The target is a cupin domain-containing protein from Verrucomicrobiota.

Target sequence: MNTLLSPTEPGHLSLLAPVATTTHGIVSRAVITTPALRLTLFHFAVGQELSEHTSKARAIVQILTGGCRFTVNGTAHELRAGDLLAMPPRAPHSVFATEAFSMLLTQITEPAATETAAPAATAAPSAR

Starting nanobody, numbered sequentially: EVQLVESGGGVVQPGGSLRLSCAASGFTISDYNMYWYRQAAGIERELIASIRRNGKTRYVDSVKGRFTISRDNSENTMYLQMNSLRAEDTGLYYCAAGKFEVENDEYRIYHYWGQGTLVTVSS

Predicted starting complex, target first:
């Protein structure tokens, strides 16, 4: 609906297409959204930031243009176009635009299999 | 209704001072990063100063040491103190506010602009 690509039809776009001549603040655009997957395209003007927060999804960040300081678990990473950063679920992170930059954020909703009680049925204590 | 209203612009001689104000209504500035932008004729807007929610500030080199950004959360107002003004400081000054929220892994970006206040530095 408001995404740049359809989740049910083949499609393509250029992530490096020119943006409007004036970019202020932070602009986000949903590229594609499914129950398991969210791709979001961000453009940051210089000096903009996303303060520290967490996400339940596993995330991958790809820097497309420009550069930023991306902090994960308290460790700052100076990223530039072409760099990729992976974040496990719930890792605290923040982003600061050291120059105008763009990034693709990929968020993957992992199944709750690692938390599942289904294996617990085979491991239920008999003494109780 | 969300509004940002700048005031305090005017005509000043080189070396003079002005204090700009940015009054917010419809939202609470303490939840936002706040910004001052400047636009000279024929040039795109440039970010010149920012103050984050945690109070930390940042300035571009051309204004560092001359301009001071501040906020008063109780008055819901941000300020820009401009000292040692130069002819190249002439332009339209905008305030802006920005924040984000994350809900169910979806980012929501909020960004608001003022209408601008004109500063003219001329002898």
């Amino acid at each position: 609906m408001n995404t740049l690509l359809s989740p049910t039809e083949p499609g393509h776009l250029s992530l490096l297409a020119p943006v409007a001549t004036t970019t202020h603040g932070i602009v986000s655009r949903a590229v594609i959204t499914t129950p398991a997957l969210r791709l979001t395209l961000f453009h940051f003007a210089v000096g903009q930031e996303l303060s520290e927060h967490t996400s339940k999804a596993r995330a991958i960040v790809q820097i497309l243009t420009g550069g930023c300081r991306f902090t994960v678990n308290g460790t700052a990473h100076e990223l530039r176009a072409g760099d990729l950063l992976a974040m496990p679920p719930r890792a605290p992170h923040s982003v600061f635009a050291t120059e105008a930059f763009s990034m693709l954020l990929t968020q993957i909703t992992e199944p709750a299999a690692t938390e599942t009680a289904a294996p617990a049925a085979t491991a239920a204590p008999s003494a109780r | 209704e969300v509004q940002l209203v700048e005031s305090g612009g005017g005509v000043v001689q080189p070396g003079g001072s002005l204090r700009l104000s940015c009054a917010a209504s419809g939202f609470t500035i303490s939840d936002y990063n706040m910004y001052w932008y400047r636009q000279a004729a024929g040039i795109e807007r440039e970010l010149i100063a920012s103050i984050r929610r945690n109070g930390k500030t940042r300035y571009v080199d051309s204004v560092k040491g001359r301009f001071t950004i501040s906020r008063d959360n109780s008055e819901n107002t941000m300020y820009l103190q401009m000292n040692s003004l130069r002819a190249e400081d002439t332009g339209l000054y905008y305030c802006a506010a920005g924040k984000f929220e994350v809900e169910n892994d979806e980012y929501r970006i909020y960004h608001y602009w003022g209408q601008g206040t004109l500063v003219t530095v001329s002898s």

Every structure and effect here is predicted, and none rests on a binding measurement.

## Positions 35 and 105

What is your call on asparagine in place of the binder's Tyr35 and glutamine in place of Asp105: keep, cut, or indifferent? Indifferent; predicted binding is flat, so the starting design stays.

Asn35 gives up the ring's contact with target Gln48. Gln105 loses hydrogen bonds to target Ser55 and Lys56 but adds packing against target Gln107, which may compensate.

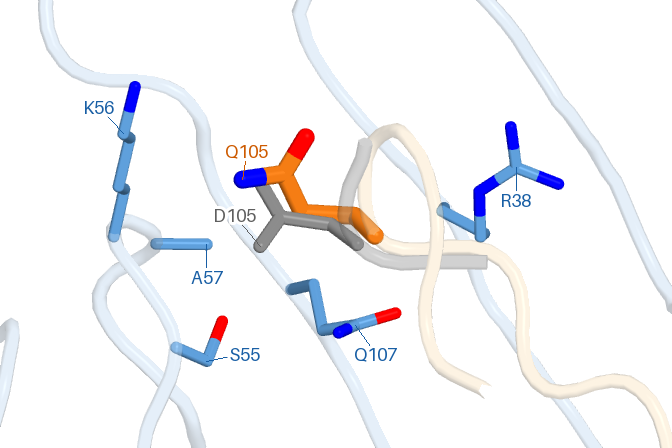
Glutamine (orange) in place of Asp105 (gray), with target Ser55, Lys56 and Gln107 in blue. Each close-up shows one of several predicted models, with close polar atoms joined by dashes; some don't hold up in repeat predictions, and the text doesn't count them.

## Positions 54 and 98

How do serine in place of Asn54 and leucine in place of Gly98 alter the interaction? The modelled interaction is enhanced, and both swaps carry forward.

Leu98 rests against target Gly25 and Ile26, plausibly covering nonpolar surface that glycine leaves bare. Position 54 makes no lasting contact either way, though its contribution is not isolated.

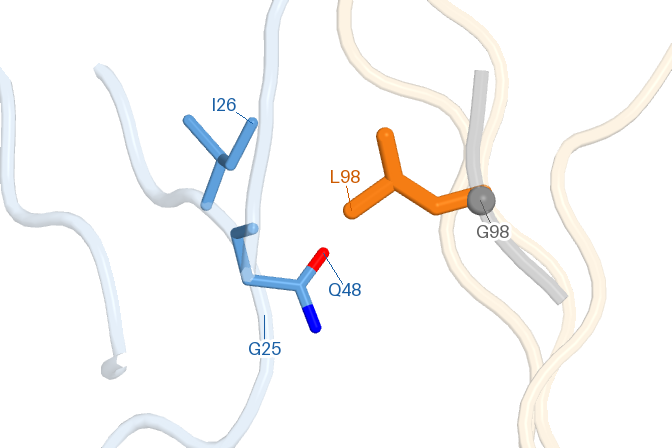
Leucine in place of Gly98, with target Gly25 and Ile26.

## Positions 98 and 107

What would you expect histidine in place of Leu98 and phenylalanine in place of Tyr107 to do to binding? Weaken it greatly, the prediction says, so neither stays.

No reliable bound arrangement emerges. Histidine brings polarity where leucine meets target Ile26, and phenylalanine lacks the hydroxyl for bonding to target His53 and His93. Either could matter.

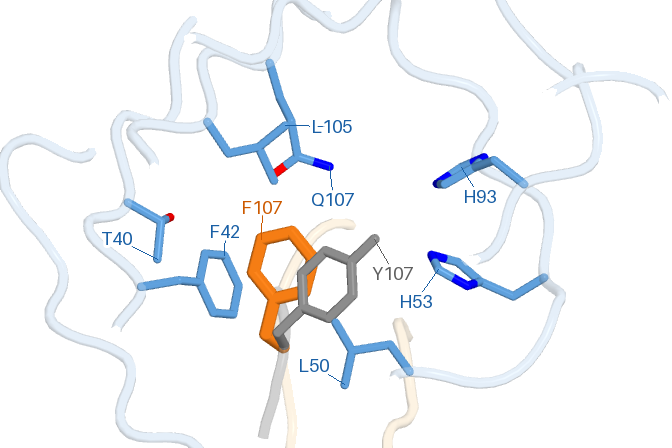
Phenylalanine in place of Tyr107, with target Phe42, His53 and His93.

## Positions 106 and 107

Which way does affinity shift with tyrosine in place of Glu106 and phenylalanine in place of Tyr107? Steeply downward in the model; both are dropped.

This mutant cannot be placed with certainty either. The shared phenylalanine casts suspicion on the missing hydroxyl, but disturbing Glu106's contact with target Arg38 may also cost something.

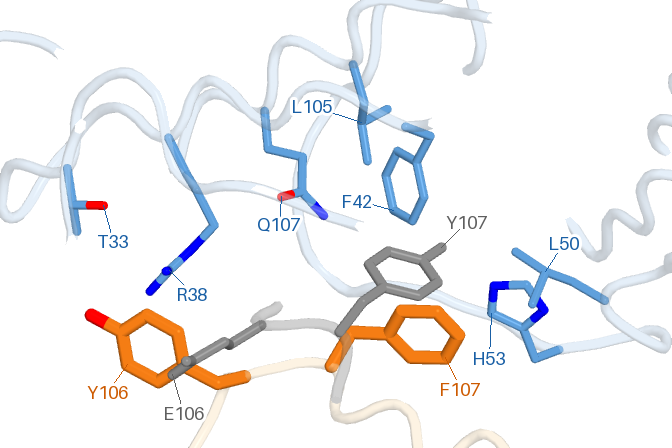
Phenylalanine in place of Tyr107 and tyrosine in place of Glu106, overlaid on the earlier pose, with target Arg38 and His53.

## Positions 52 and 105

Would you keep or cut phenylalanine in place of Arg52 with glutamine in place of Asp105? Keep; predicted binding improves, making this the best design so far.

Position 52 trades a salt bridge with target Glu49 for ring packing against Glu49 and Phe96, perhaps a better match for that partly aromatic patch. Gln105 bonds to target Ser55 but no longer Lys56. Elsewhere, binder Asn33 and Arg53 gain hydrogen bonds, while Glu106 eases off target Arg38.

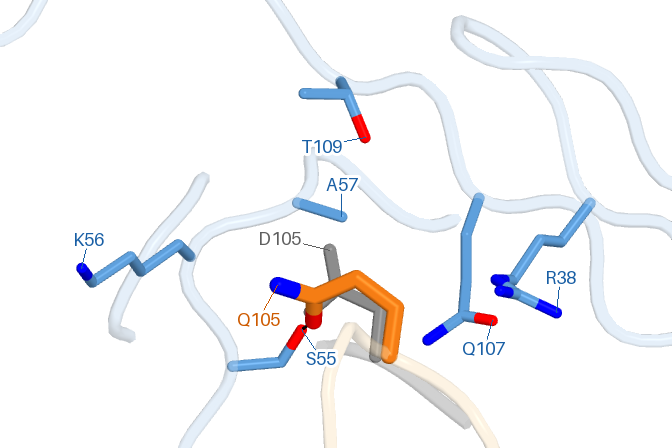
Glutamine in place of Asp105, with target Ser55, Lys56 and Ala57.

## Positions 106 and 107 again

What happens to the interaction with threonine in place of Glu106 and valine in place of Tyr107? The computed interaction is diminished, and neither is kept.

Thr106 gains a hydrogen bond to target Arg38. Valine, however, seems too short for tyrosine's job: it reaches target Phe42 but misses Leu50, His53 and Leu105.

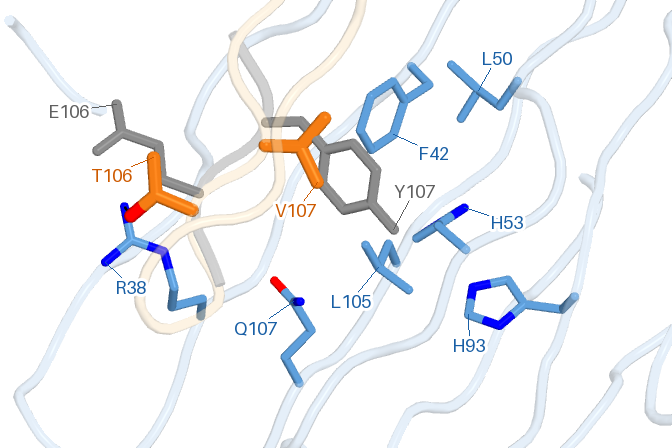
Valine in place of Tyr107 and threonine in place of Glu106, with target Arg38, Phe42 and His53.

## Positions 35 and 52

What might arginine in place of Tyr35 and methionine in place of Phe52 do to binding? They are predicted to weaken it severely, so both go.

Flexible chains replace rings that lie against target Gln48, Glu49 and Phe96. Lost packing is plausible, but the modelled complex is too uncertain to show it.

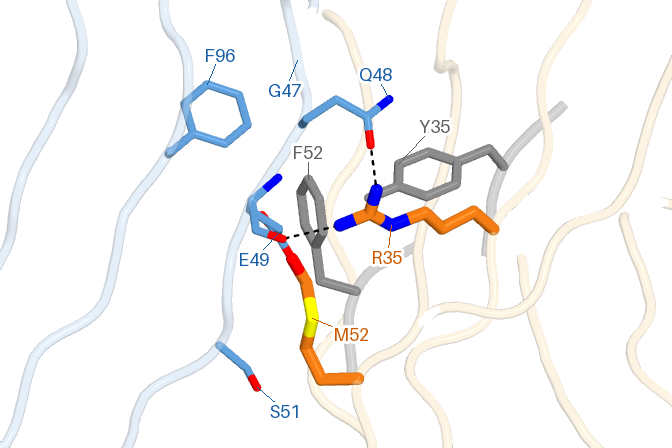
Arginine in place of Tyr35 and methionine in place of Phe52, with target Gln48, Glu49 and Phe96.

## Positions 104 and 107

Where does affinity go with glutamate in place of Asn104 and glutamine in place of Tyr107? Sharply down, by prediction; the mutant is discarded.

Asn104 only grazes target Arg38, whereas Tyr107 sits among target Phe42, Leu50 and Leu105. Polar glutamine probably suits those greasy neighbours poorly, though no dependable structure confirms this.

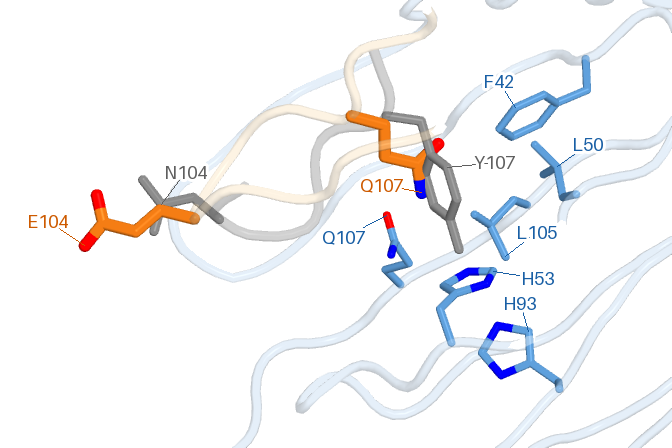
Glutamine in place of Tyr107 and glutamate in place of Asn104, overlaid on the earlier pose, with target Phe42 and Leu50.

## Positions 35 and 98

Keep or cut lysine in place of Tyr35 with tryptophan in place of Leu98? Cut; modelled binding worsens.

Lys35 hydrogen-bonds to target Gln48 without tyrosine's packing. Trp98 holds target Ile26 but exchanges Gly25 for Leu50. Binder Phe52 also leaves target Phe96, suggesting a shifted fit.

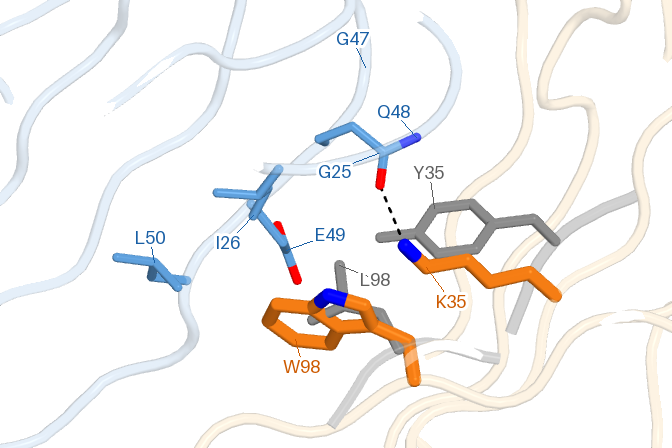
Tryptophan in place of Leu98 and lysine in place of Tyr35, with target Ile26, Gln48 and Leu50.

## Positions 102 and 105

How does the interaction respond to leucine in place of Val102 and tyrosine in place of Gln105? It is greatly diminished in the prediction, and neither stays.

Val102 only brushes target His53, while Gln105 bonds to target Ser55. Larger side chains may crowd this loop, but no trustworthy placement shows the cause.

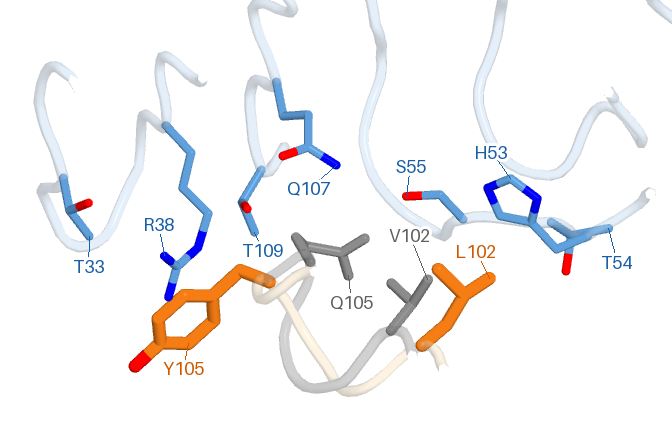
Tyrosine in place of Gln105 and leucine in place of Val102, overlaid on the earlier pose, with target His53 and Ser55.

## Positions 58 and 100

What do you expect from leucine in place of Arg58 and tyrosine in place of Phe100? Weaker predicted binding, so both are dropped.

Leu58 removes a positive charge near target Arg69, but binder Lys56 now approaches it. Tyr100 gains a hydrogen bond to target Ser51's backbone and loses packing against His53, possibly a poor trade.

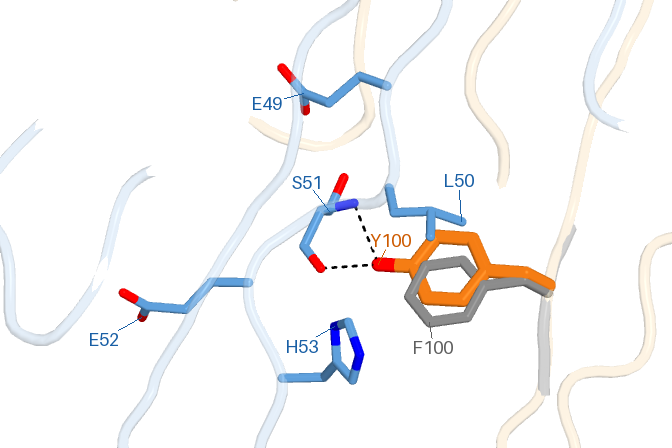
Tyrosine in place of Phe100, with target Leu50, Ser51 and His53.

## Positions 99 and 105

In which direction do glycine in place of Lys99 and aspartate in place of Gln105 move affinity? Upward; computed affinity rises, giving a new best design so far.

The restored aspartate keeps the bond to target Ser55 and adds one to Ala57's backbone, a natural partner for a carboxylate. Binder Tyr107 regains target His93. Position 99 has no stable contact before or after, though glycine might help the loop settle.

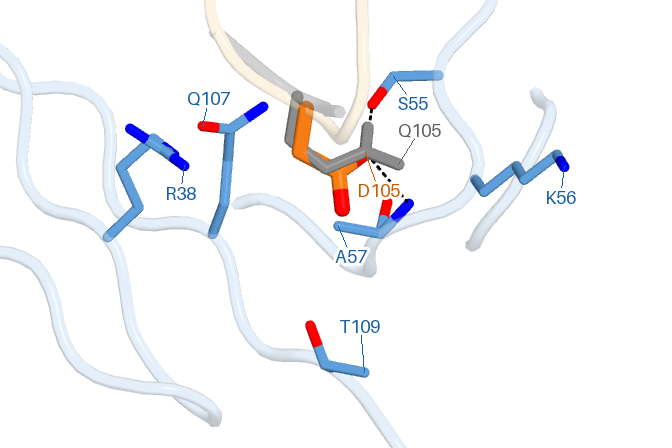
Aspartate in place of Gln105, with target Ser55, Ala57 and Gln107.

## Positions 58 and 105

What is your call on tyrosine in place of Arg58 and leucine in place of Asp105? Indifferent; predicted binding is about level, and the best design so far stands.

Tyr58 removes the like charge near target Arg69 and adds contact with Gly47. Leu105 loses hydrogen bonds to target Ser55 and Ala57 but packs against Gln107. Gains and losses may cancel.

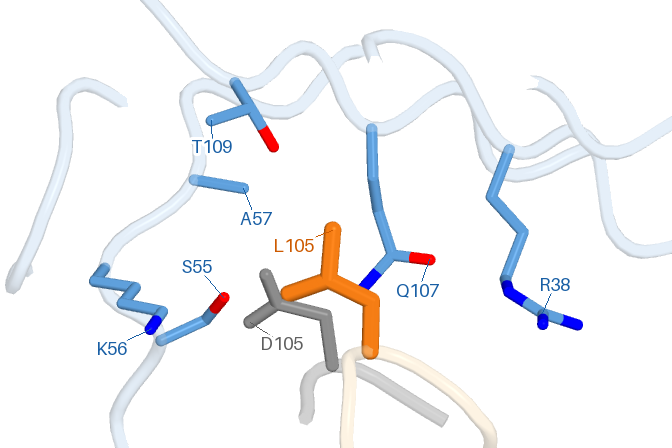
Leucine in place of Asp105, with target Ser55, Ala57 and Gln107.

## Positions 35 and 52 again

How do threonine in place of Tyr35 and methionine in place of Phe52 change the interaction? The modelled interaction is diminished; neither carries forward.

Thr35 loses target Gln48, and Met52 loses target Phe96. A new salt bridge from binder Arg58 to target Glu49 apparently cannot make up for the rings.

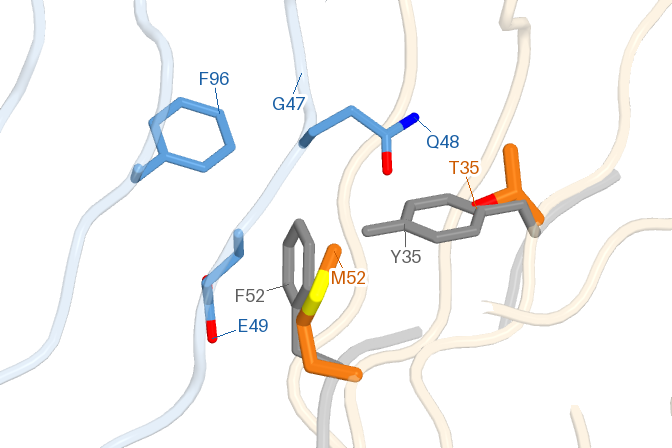
Methionine in place of Phe52 and threonine in place of Tyr35, with target Gln48 and Phe96.

## Positions 33 and 52

What should histidine in place of Asn33 and tyrosine in place of Phe52 do to binding? Weaken it, the model predicts, so both go.

Each keeps its contacts and adds more, including a Tyr52 hydrogen bond to target Gly47's backbone. Binder Leu47 loses that same glycine, but the contacts do not clearly explain the decline.

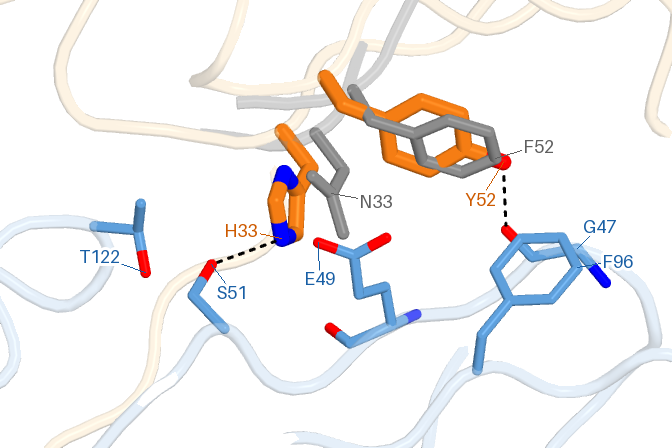
Tyrosine in place of Phe52 and histidine in place of Asn33, with target Gly47, Glu49 and Phe96.

## Positions 100 and 111

Which way do glycine in place of Phe100 and arginine in place of His111 push affinity? Far downward, by prediction; neither is retained.

Glycine removes the ring lying against target Leu50, Ser51 and His53, while arginine may disrupt histidine's bond to target Ile26's backbone. With the mutant's placement unresolved, both explanations are tentative.

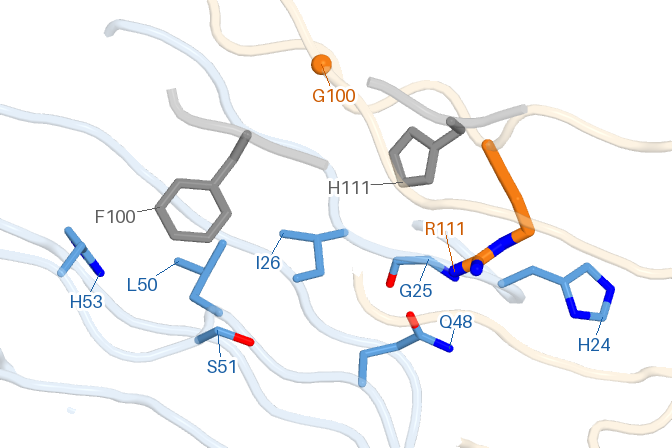
Arginine in place of His111 and glycine in place of Phe100, overlaid on the earlier pose, with target Ile26, Leu50 and His53.

## Positions 52 and 106

Keep or cut leucine in place of Phe52 with glycine in place of Glu106? Cut; predicted binding worsens greatly.

Leu52 touches target Glu49 but misses Phe96. Gly106 scarcely meets target Arg38 and may also loosen the binder's loop.

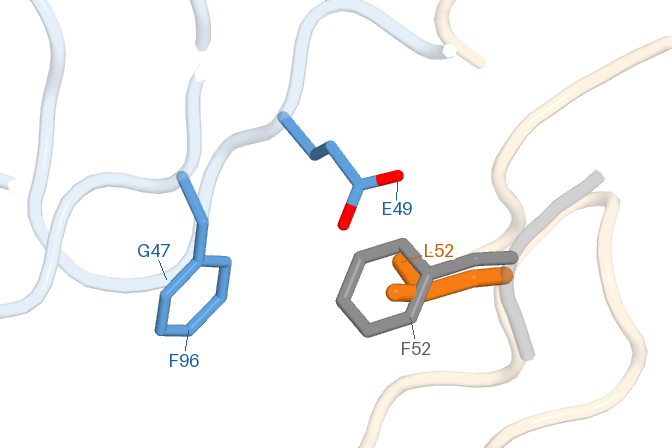
Leucine in place of Phe52, with target Glu49 and Phe96.

## What the target wants

The best design overall carries Phe52, Ser54, Leu98 and Gly99, and is predicted to bind far better than the start: EVQLVESGGGVVQPGGSLRLSCAASGFTISDYNMYWYRQAAGIERELIASIFRSGKTRYVDSVKGRFTISRDNSENTMYLQMNSLRAEDTGLYYCAALGFEVENDEYRIYHYWGQGTLVTVSS

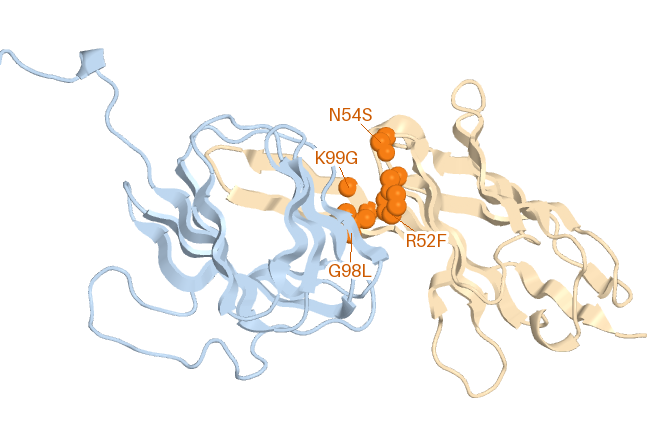
The final complex, with the target pale blue, the binder pale orange and side chains that differ from the start as orange spheres.

Because the swaps come in pairs, individual preferences are inferences. The predictions favor aromatic binder residues: Tyr107 among target Phe42, Leu50 and Leu105, bonding to His53 and His93; Tyr35 on target Gln48; Phe52 on target Glu49 and Phe96; and Phe100 across target Leu50, Ser51 and His53.

Around these, they favor Leu98 and His111 against target Ile26, Glu106 beside target Arg38, and Asp105 accepting hydrogen bonds from the target's Ser55 loop, although glutamine and leucine appear tolerable there. They argue against removing the rings or Tyr107's hydroxyl, putting bulky aromatics at binder positions 98 or 105, and trading established packing for an extra hydrogen bond.